# Fitting a minibinder to an acidic, aromatic surface

The site on this bacterial EF-hand domain-containing protein posed a problem of mixed chemistry. Its helices placed carboxylates, which need water or polar partners, beside aromatic rings and methionines, which favor burial. A 69-residue minibinder of four helices had to accommodate both.

Target sequence: MAKREFKNKRIKVIVKNIADDFRYSQDMGEYALLFYKADGDGMISGAQIDKMLEYVTTGLEELSKNIEWREEFLKDNAGIDEIKMLTNMKIIEEEYIELRNFLTK

Starting binder: NEKEEAVKKAKEYVDKALKKATPEQKEILEKGFEAFKKIMSGELSLEEAYKENPKIHRQYINQVRFFLN

Predicted complex (target, then binder):
Amino acid sequence: MAKREFKNKRIKVIVKNIADDFRYSQDMGEYALLFYKADGDGMISGAQIDKMLEYVTTGLEELSKNIEWREEFLKDNAGIDEIKMLTNMKIIEEEYIELRNFLTK
Amino acid sequence: NEKEEAVKKAKEYVDKALKKATPEQKEILEKGFEAFKKIMSGELSLEEAYKENPKIHRQYINQVRFFLN
């Protein structure tokens, strides 16, 4: 797999969203630069697939723990903001799963 | 400015959550908010936070997505 173009509009949106996560803090780290380049190019090079897969796989592991913690917190602290936060976390989880699937094809 | 508004919203969220937090949850919330402020000001690098404590990195991403996206 030498490279993959973003012909799928959904993957393009997901990559942009992750790049924006880094852009807001002006991060110039290795993962940030990876997503900036993919977003700008509209494709992912074969050399970058493993690193990007590492990021979303690690992210899914931490996100799962974070979701569990917040679901437990919600049992006694259910508010509109907590429910919205949990919903956003599950949206991020879906994005990472979809990107991981794209990267492993 | 967008960053100041995000920090304000994050503080309001954390202050509400602290009212019912256990001591362990309170420490997580307070340290997470302090890190969020430092990352937003540029005082703490997000890459350095990721290397030292991936949990802090994840909390930052969740907060950015919630308050700014």

All structures and binding effects described here were computed, and none was measured in an experiment. Each mutant was made from, and compared with, the best binder so far, called the parent. Edits always refer to binder positions.

## 1. Y13I+K20S+N62F

Binder Tyr13, on helix 1, hydrogen-bonded to target Arg70 and Glu82, while Lys20 rested against target Asn77. On helix 4, Asn62 hydrogen-bonded to target Asn66 and touched Met89 there. In this binder, the edits reduced predicted binding. The mutant could not be placed reliably, leaving the cause open.

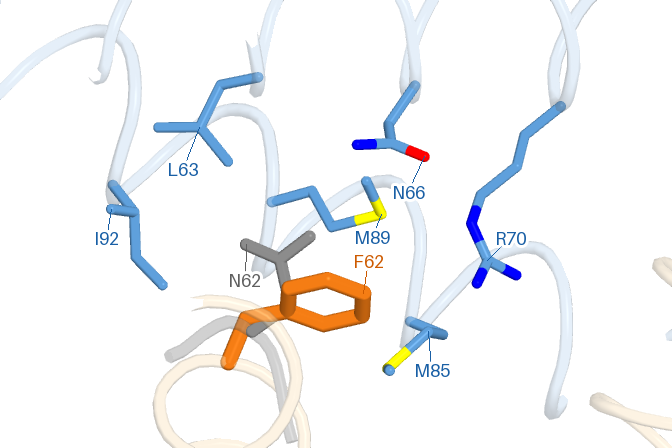
N62F, with the old side chain gray, the new one orange, and target residues including Leu63, Asn66 and Met89 blue. Dashes in these pictures mark polar contacts in a single prediction; only those that persist from model to model count as bonds in the text.

## 2. K20S+N62F

This pair again replaced the side chains meeting target Asn77, Asn66 and Met89, but kept binder Tyr13. It was predicted to weaken the interaction with the target. No dependable pose emerged, although the loss evidently did not require an edit at position 13.

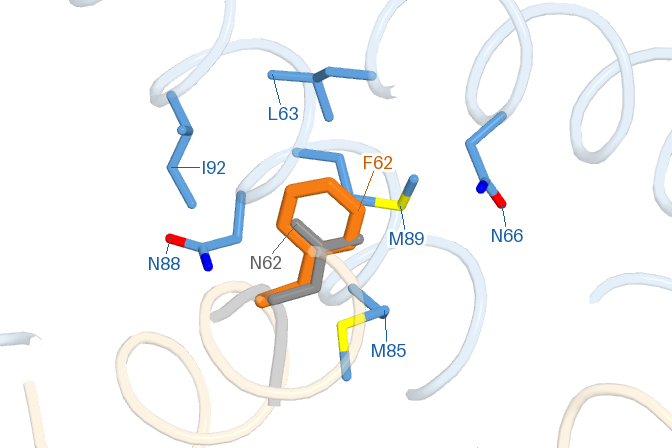
N62F among target Leu63, Asn66, Met85 and Met89.

## 3. E2Q+A6E

Early in binder helix 1, Glu2 grazed target Tyr24 and Ala6 had no lasting contact. When the edits were introduced, the modelled complex was weaker. Its geometry was uncertain, and the sparse original contacts did not explain the loss.

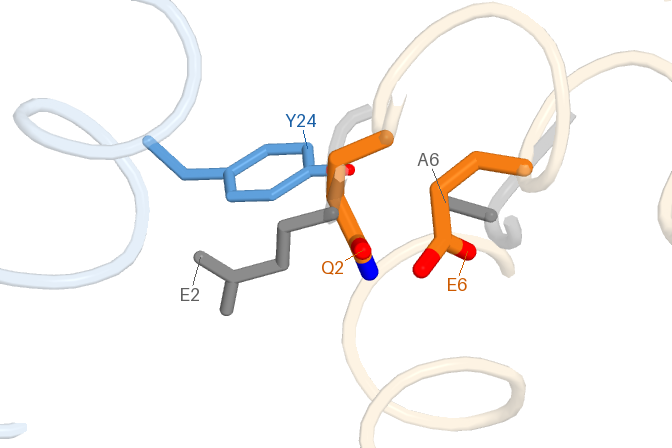
E2Q and A6E, shown with target Tyr24.

## 4. E47D+Y50F

On binder helix 3, Glu47 touched target Gly29 near the like charge of target Asp27, and Tyr50 lay against target Tyr31 and Thr58. Following the edits, the complex was predicted to be more stable, and this mutant became the parent.

Asp47 hydrogen-bonded to the backbone of target Glu30 and Tyr31, Phe50 added target Tyr55 to its neighbors, and binder Lys51 gained a salt bridge to target Glu30. The shorter carboxylate probably fitted the backbone well enough to offset the nearby acids, though neither edit was tested alone.

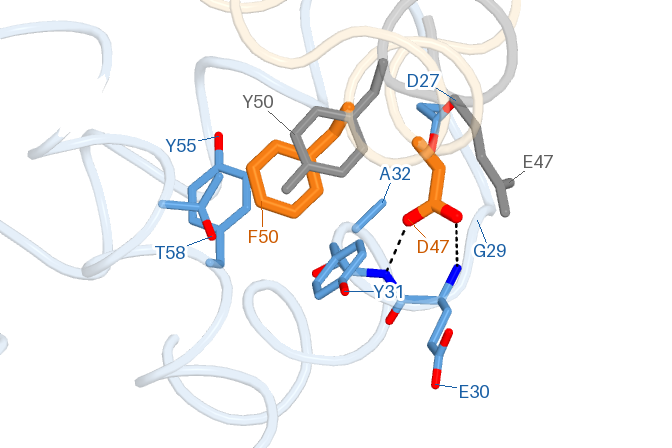
E47D and Y50F beside target Glu30, Tyr31, Tyr55 and Thr58.

## 5. Y13M+K55S

The parent's Tyr13 hydrogen-bonded to target Arg70 and covered target Glu82 and Met85, while Lys55 skimmed target Glu62. This mutant was predicted to be strongly affinity-lowering.

Met13 touched target Asp81, Glu82 and Met85 without the hydrogen bond, and Ser55 met target Thr58. The binder shifted, and its Leu46 lost target Phe22 and a backbone hydrogen bond to target Asp27. That wider rearrangement may have been the cost.

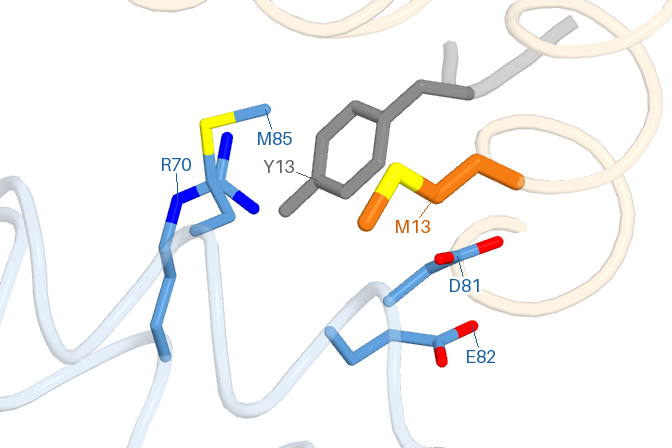
Y13M with target Arg70, Asp81, Glu82 and Met85.

## 6. Y13H+Q25Y+I61N

Besides Tyr13 and its bond to target Arg70, this mutant replaced Gln25, which lay on target Trp69, and Ile61, which lay on target Asp21. The computed outcome for engagement of the target was a large loss. With three helices edited and no trustworthy pose, the cause could not be assigned.

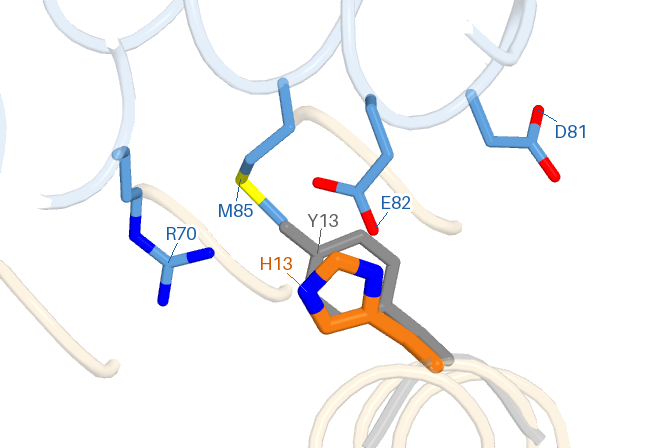
Y13H laid onto the parent's pose near target Arg70, Glu82 and Met85.

## 7. L46F+Y60R+R65E

Binder Leu46 contacted target Phe22 and Asp27, Tyr60 brushed target Asp21, Tyr24 and Ser25, and Arg65 formed salt bridges with target Asp21 and Glu95. In this binder, the edits sharply reduced predicted binding. No reliable structure resulted, but putting a carboxylate between two target acids was a plausible cause.

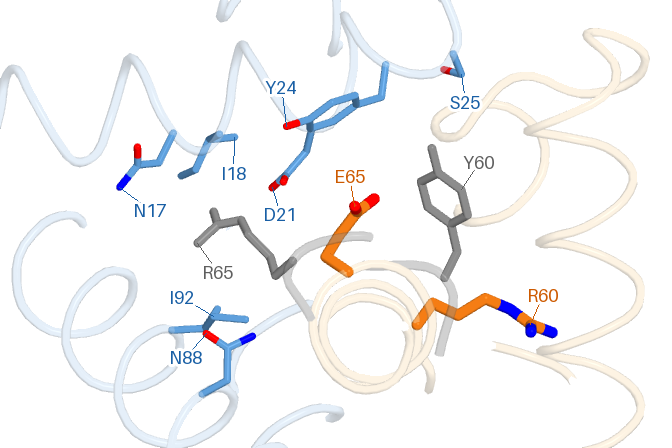
R65E and Y60R overlaid on the parent's pose, with target Asn17, Asp21, Tyr24 and Ile92.

## 8. D47E+R65K+F66P

Binder Asp47 held the target backbone at Glu30 and Tyr31, Arg65 bridged the two target acids, and Phe66 leaned on target Lys84 and Met85. The combination was predicted to weaken the interaction greatly, and its contacts remained unresolved. Proline may have distorted helix 4, while the other edits preserved charge but changed reach.

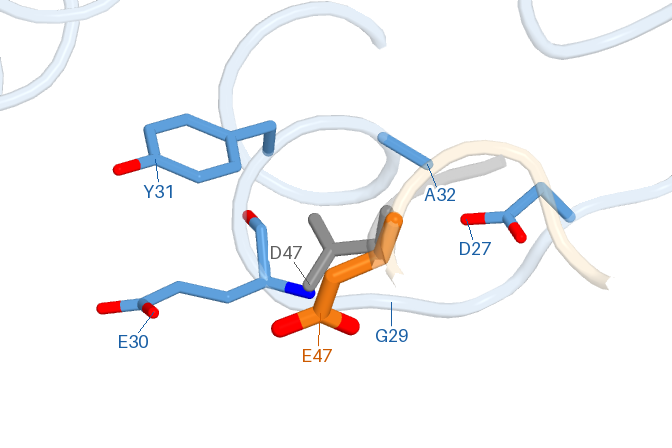
D47E superimposed on the parent's pose beside target Asp27, Glu30 and Tyr31.

## 9. Y13I+Q63F+F66L

Binder Tyr13 and Phe66 both bordered target Met85, whereas Gln63 had no steady partner. When these edits were introduced, the modelled complex was tighter, and all three were carried forward.

Phe63 reached target Met85, Leu66 retained target Lys84 and Met85, and Ile13 touched target Asp81. New aromatic packing against methionine may have supplied the gain. The hydrogen bond to target Arg70 was dispensable in this combination.

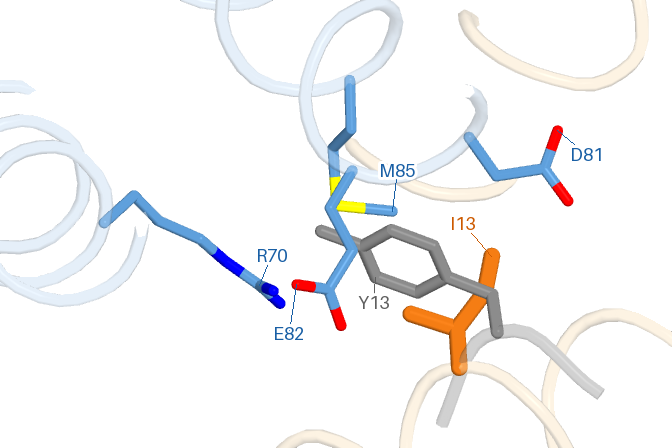
Y13I facing target Arg70, Asp81, Glu82 and Met85.

## 10. K16N+K55H+I61H

Binder Lys16 and Lys55 made glancing contact with target Gly79 and Glu62, respectively, and Ile61 sat against target Asp21. Following the edits, the complex was predicted to be far less stable, with no clear pose. Removing two positive charges near an acidic target could have hurt, as could a polar ring at position 61.

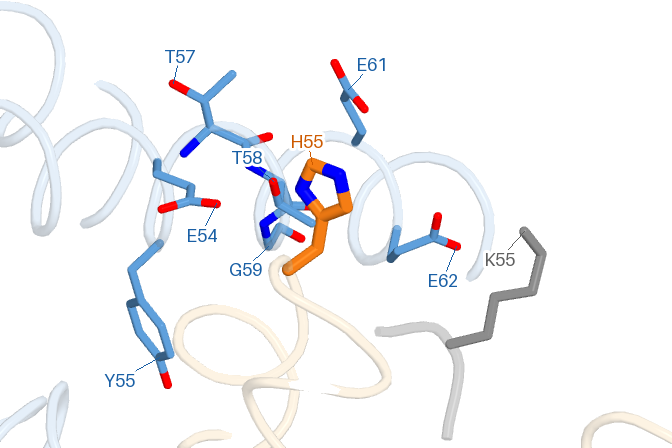
K55H laid onto the parent's pose near target Thr58 and Glu62.

## 11. K20R+D47V

Binder Lys20 only skirted target Phe73 and Asp76, while Asp47 still bonded to the backbone of target Glu30 and Tyr31. The mutant was computed to be severely affinity-lowering. Its placement was uncertain, but valine's side chain cannot accept those hydrogen bonds, making D47V the likelier cause.

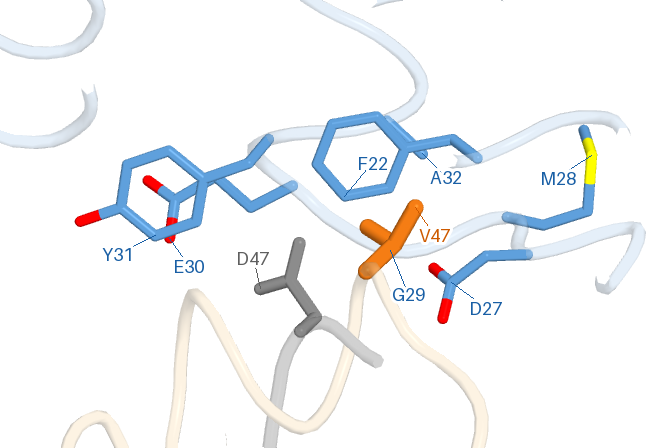
D47V overlaid on the parent's pose by target Gly29, Glu30 and Tyr31.

## 12. I13F+R58F+N62F

Binder Ile13 touched target Asp81. Arg58 lay along target Glu62 and Leu63 and hydrogen-bonded to target Tyr96, while Asn62 bonded to target Asn66. The predicted outcome for engagement was an improvement, making this the new parent.

Phe13 covered target Asp81, Glu82 and Met85. Phe58 settled among target Tyr55, Thr58, Gly59, Glu62 and Tyr96, and Phe62 against target Leu63, Asn66 and Met89. Broader packing apparently outweighed the lost hydrogen bonds. N62F had also appeared in the weaker mutants 1 and 2, so either its value depended on context or K20S had masked it.

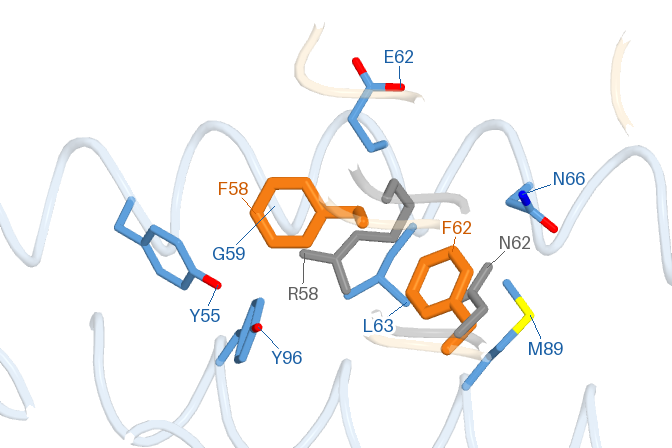
R58F and N62F with target Tyr55, Leu63, Asn66, Met89 and Tyr96.

## 13. A21G+K55R+I61L

Ala21, in a binder loop, grazed target Phe73, Lys55 grazed target Glu62, and Ile61 rested on target Asp21. In this binder, the edits greatly reduced predicted binding.

The new residues kept the same partners. Binder Ile28 lost target Trp69, while binder Gln59 gained a hydrogen bond to target Asn66. These small changes did not explain so large a loss.

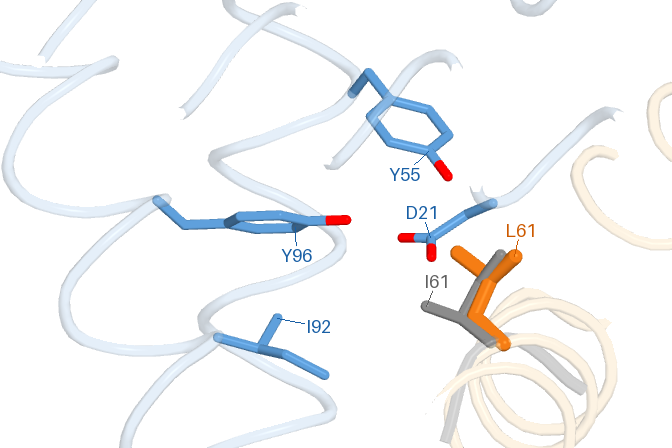
I61L amid target Asp21, Tyr55, Ile92 and Tyr96.

## 14. L46D+I61L+V64K

Binder Leu46 lay against target Phe22, Ser25 and Asp27, Ile61 against target Asp21, and Val64 against target Tyr24. The edits were predicted to leave the interaction about the same, and the parent was kept.

Asp46 hydrogen-bonded to target Ser25, and Lys64 to the backbone of target Asp21 and Arg23, perhaps compensating for lost packing. Leu61 still touched target Asp21, and its tolerance here suggested that it alone had not caused the previous loss.

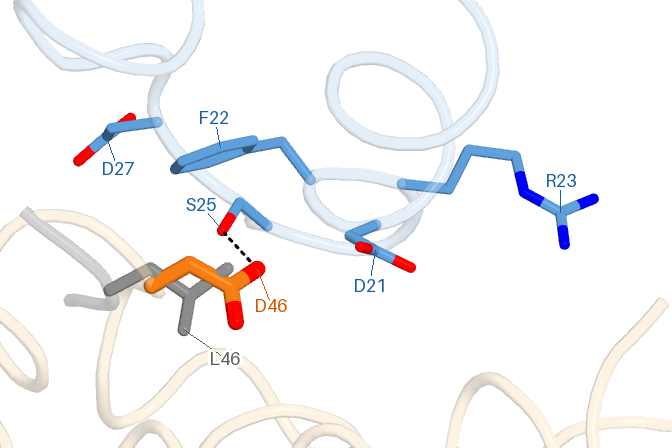
L46D next to target Phe22, Ser25 and Asp27.

## 15. L46F+L66V

Binder Leu46 sat by target Phe22 and bonded through its backbone to target Asp27, while Leu66 covered target Lys84 and Met85. When the edits were introduced, the modelled complex was much weaker.

Phe46 reached target Tyr55, and its backbone bond moved to target Ser25. Val66 touched target Asn88 in place of its former partners. Contacts with target Trp69, Phe73 and Asp81 were also lost, suggesting that the size changes disturbed the wider fit.

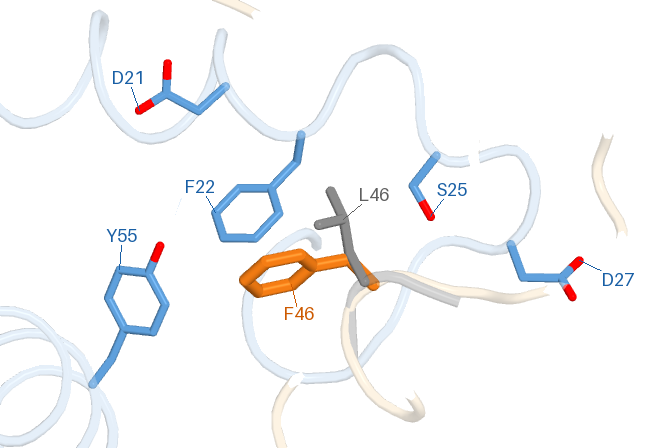
L46F with target Phe22, Ser25, Asp27 and Tyr55.

## 16. K3Y+A17V+P54N

Binder Lys3 hydrogen-bonded to the backbone of target Tyr24, Ala17 touched target Phe73, and Pro54 met target Thr58 and Glu62. Following the edits, the complex was predicted to be much less stable.

Tyr3 and Val17 kept those partners, but Asn54 lost target Glu62. Binder Lys55 came near the like charge of target Lys65, and binder Ile28 left target Trp69. Any of these changes may have contributed.

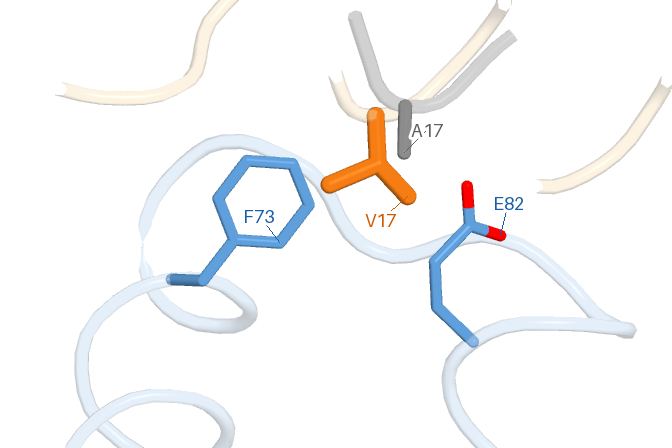
A17V with target Phe73 and Glu82.

## What the target wants from a binder

Mutant 12 was the best design, with far better predicted binding than the start. It carried Y13F+E47D+Y50F+R58F+N62F+Q63F+F66L.

Final binder: NEKEEAVKKAKEFVDKALKKATPEQKEILEKGFEAFKKIMSGELSLDEAFKENPKIHFQYIFFVRLFLN

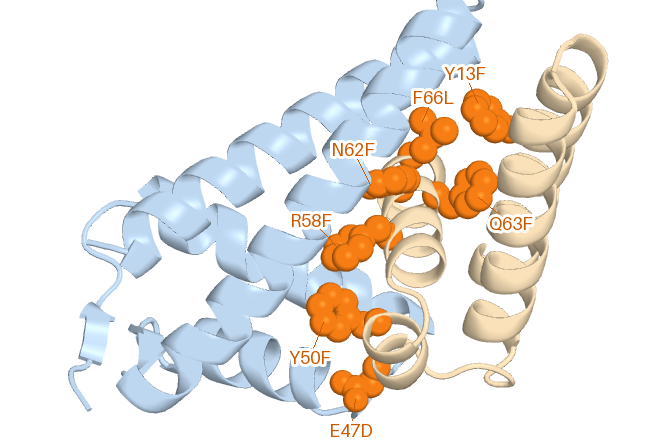
The final complex, with the target pale blue, the binder pale orange, and side chains that differ from the start as orange spheres.

The predictions favored a broad nonpolar face centered on binder helix 4. Phe58 and helix 3's Phe50 flanked target Tyr55, Phe62 covered target Leu63 and Met89, and binder Phe13, Phe63 and Leu66 surrounded target Met85. They also favored polar anchors: a short carboxylate at binder position 47 for the backbone of target Glu30 and Tyr31, and arginine at 65 for target Asp21 and Glu95.

Because edits came in groups, the cautions are inferences. The predictions argued against replacing binder Asp47 or Arg65, enlarging Leu46 to phenylalanine, or putting proline or valine at 66. Even conservative edits accompanied large predicted losses, so preserving charge or hydrophobicity was no guarantee of preserving the fit.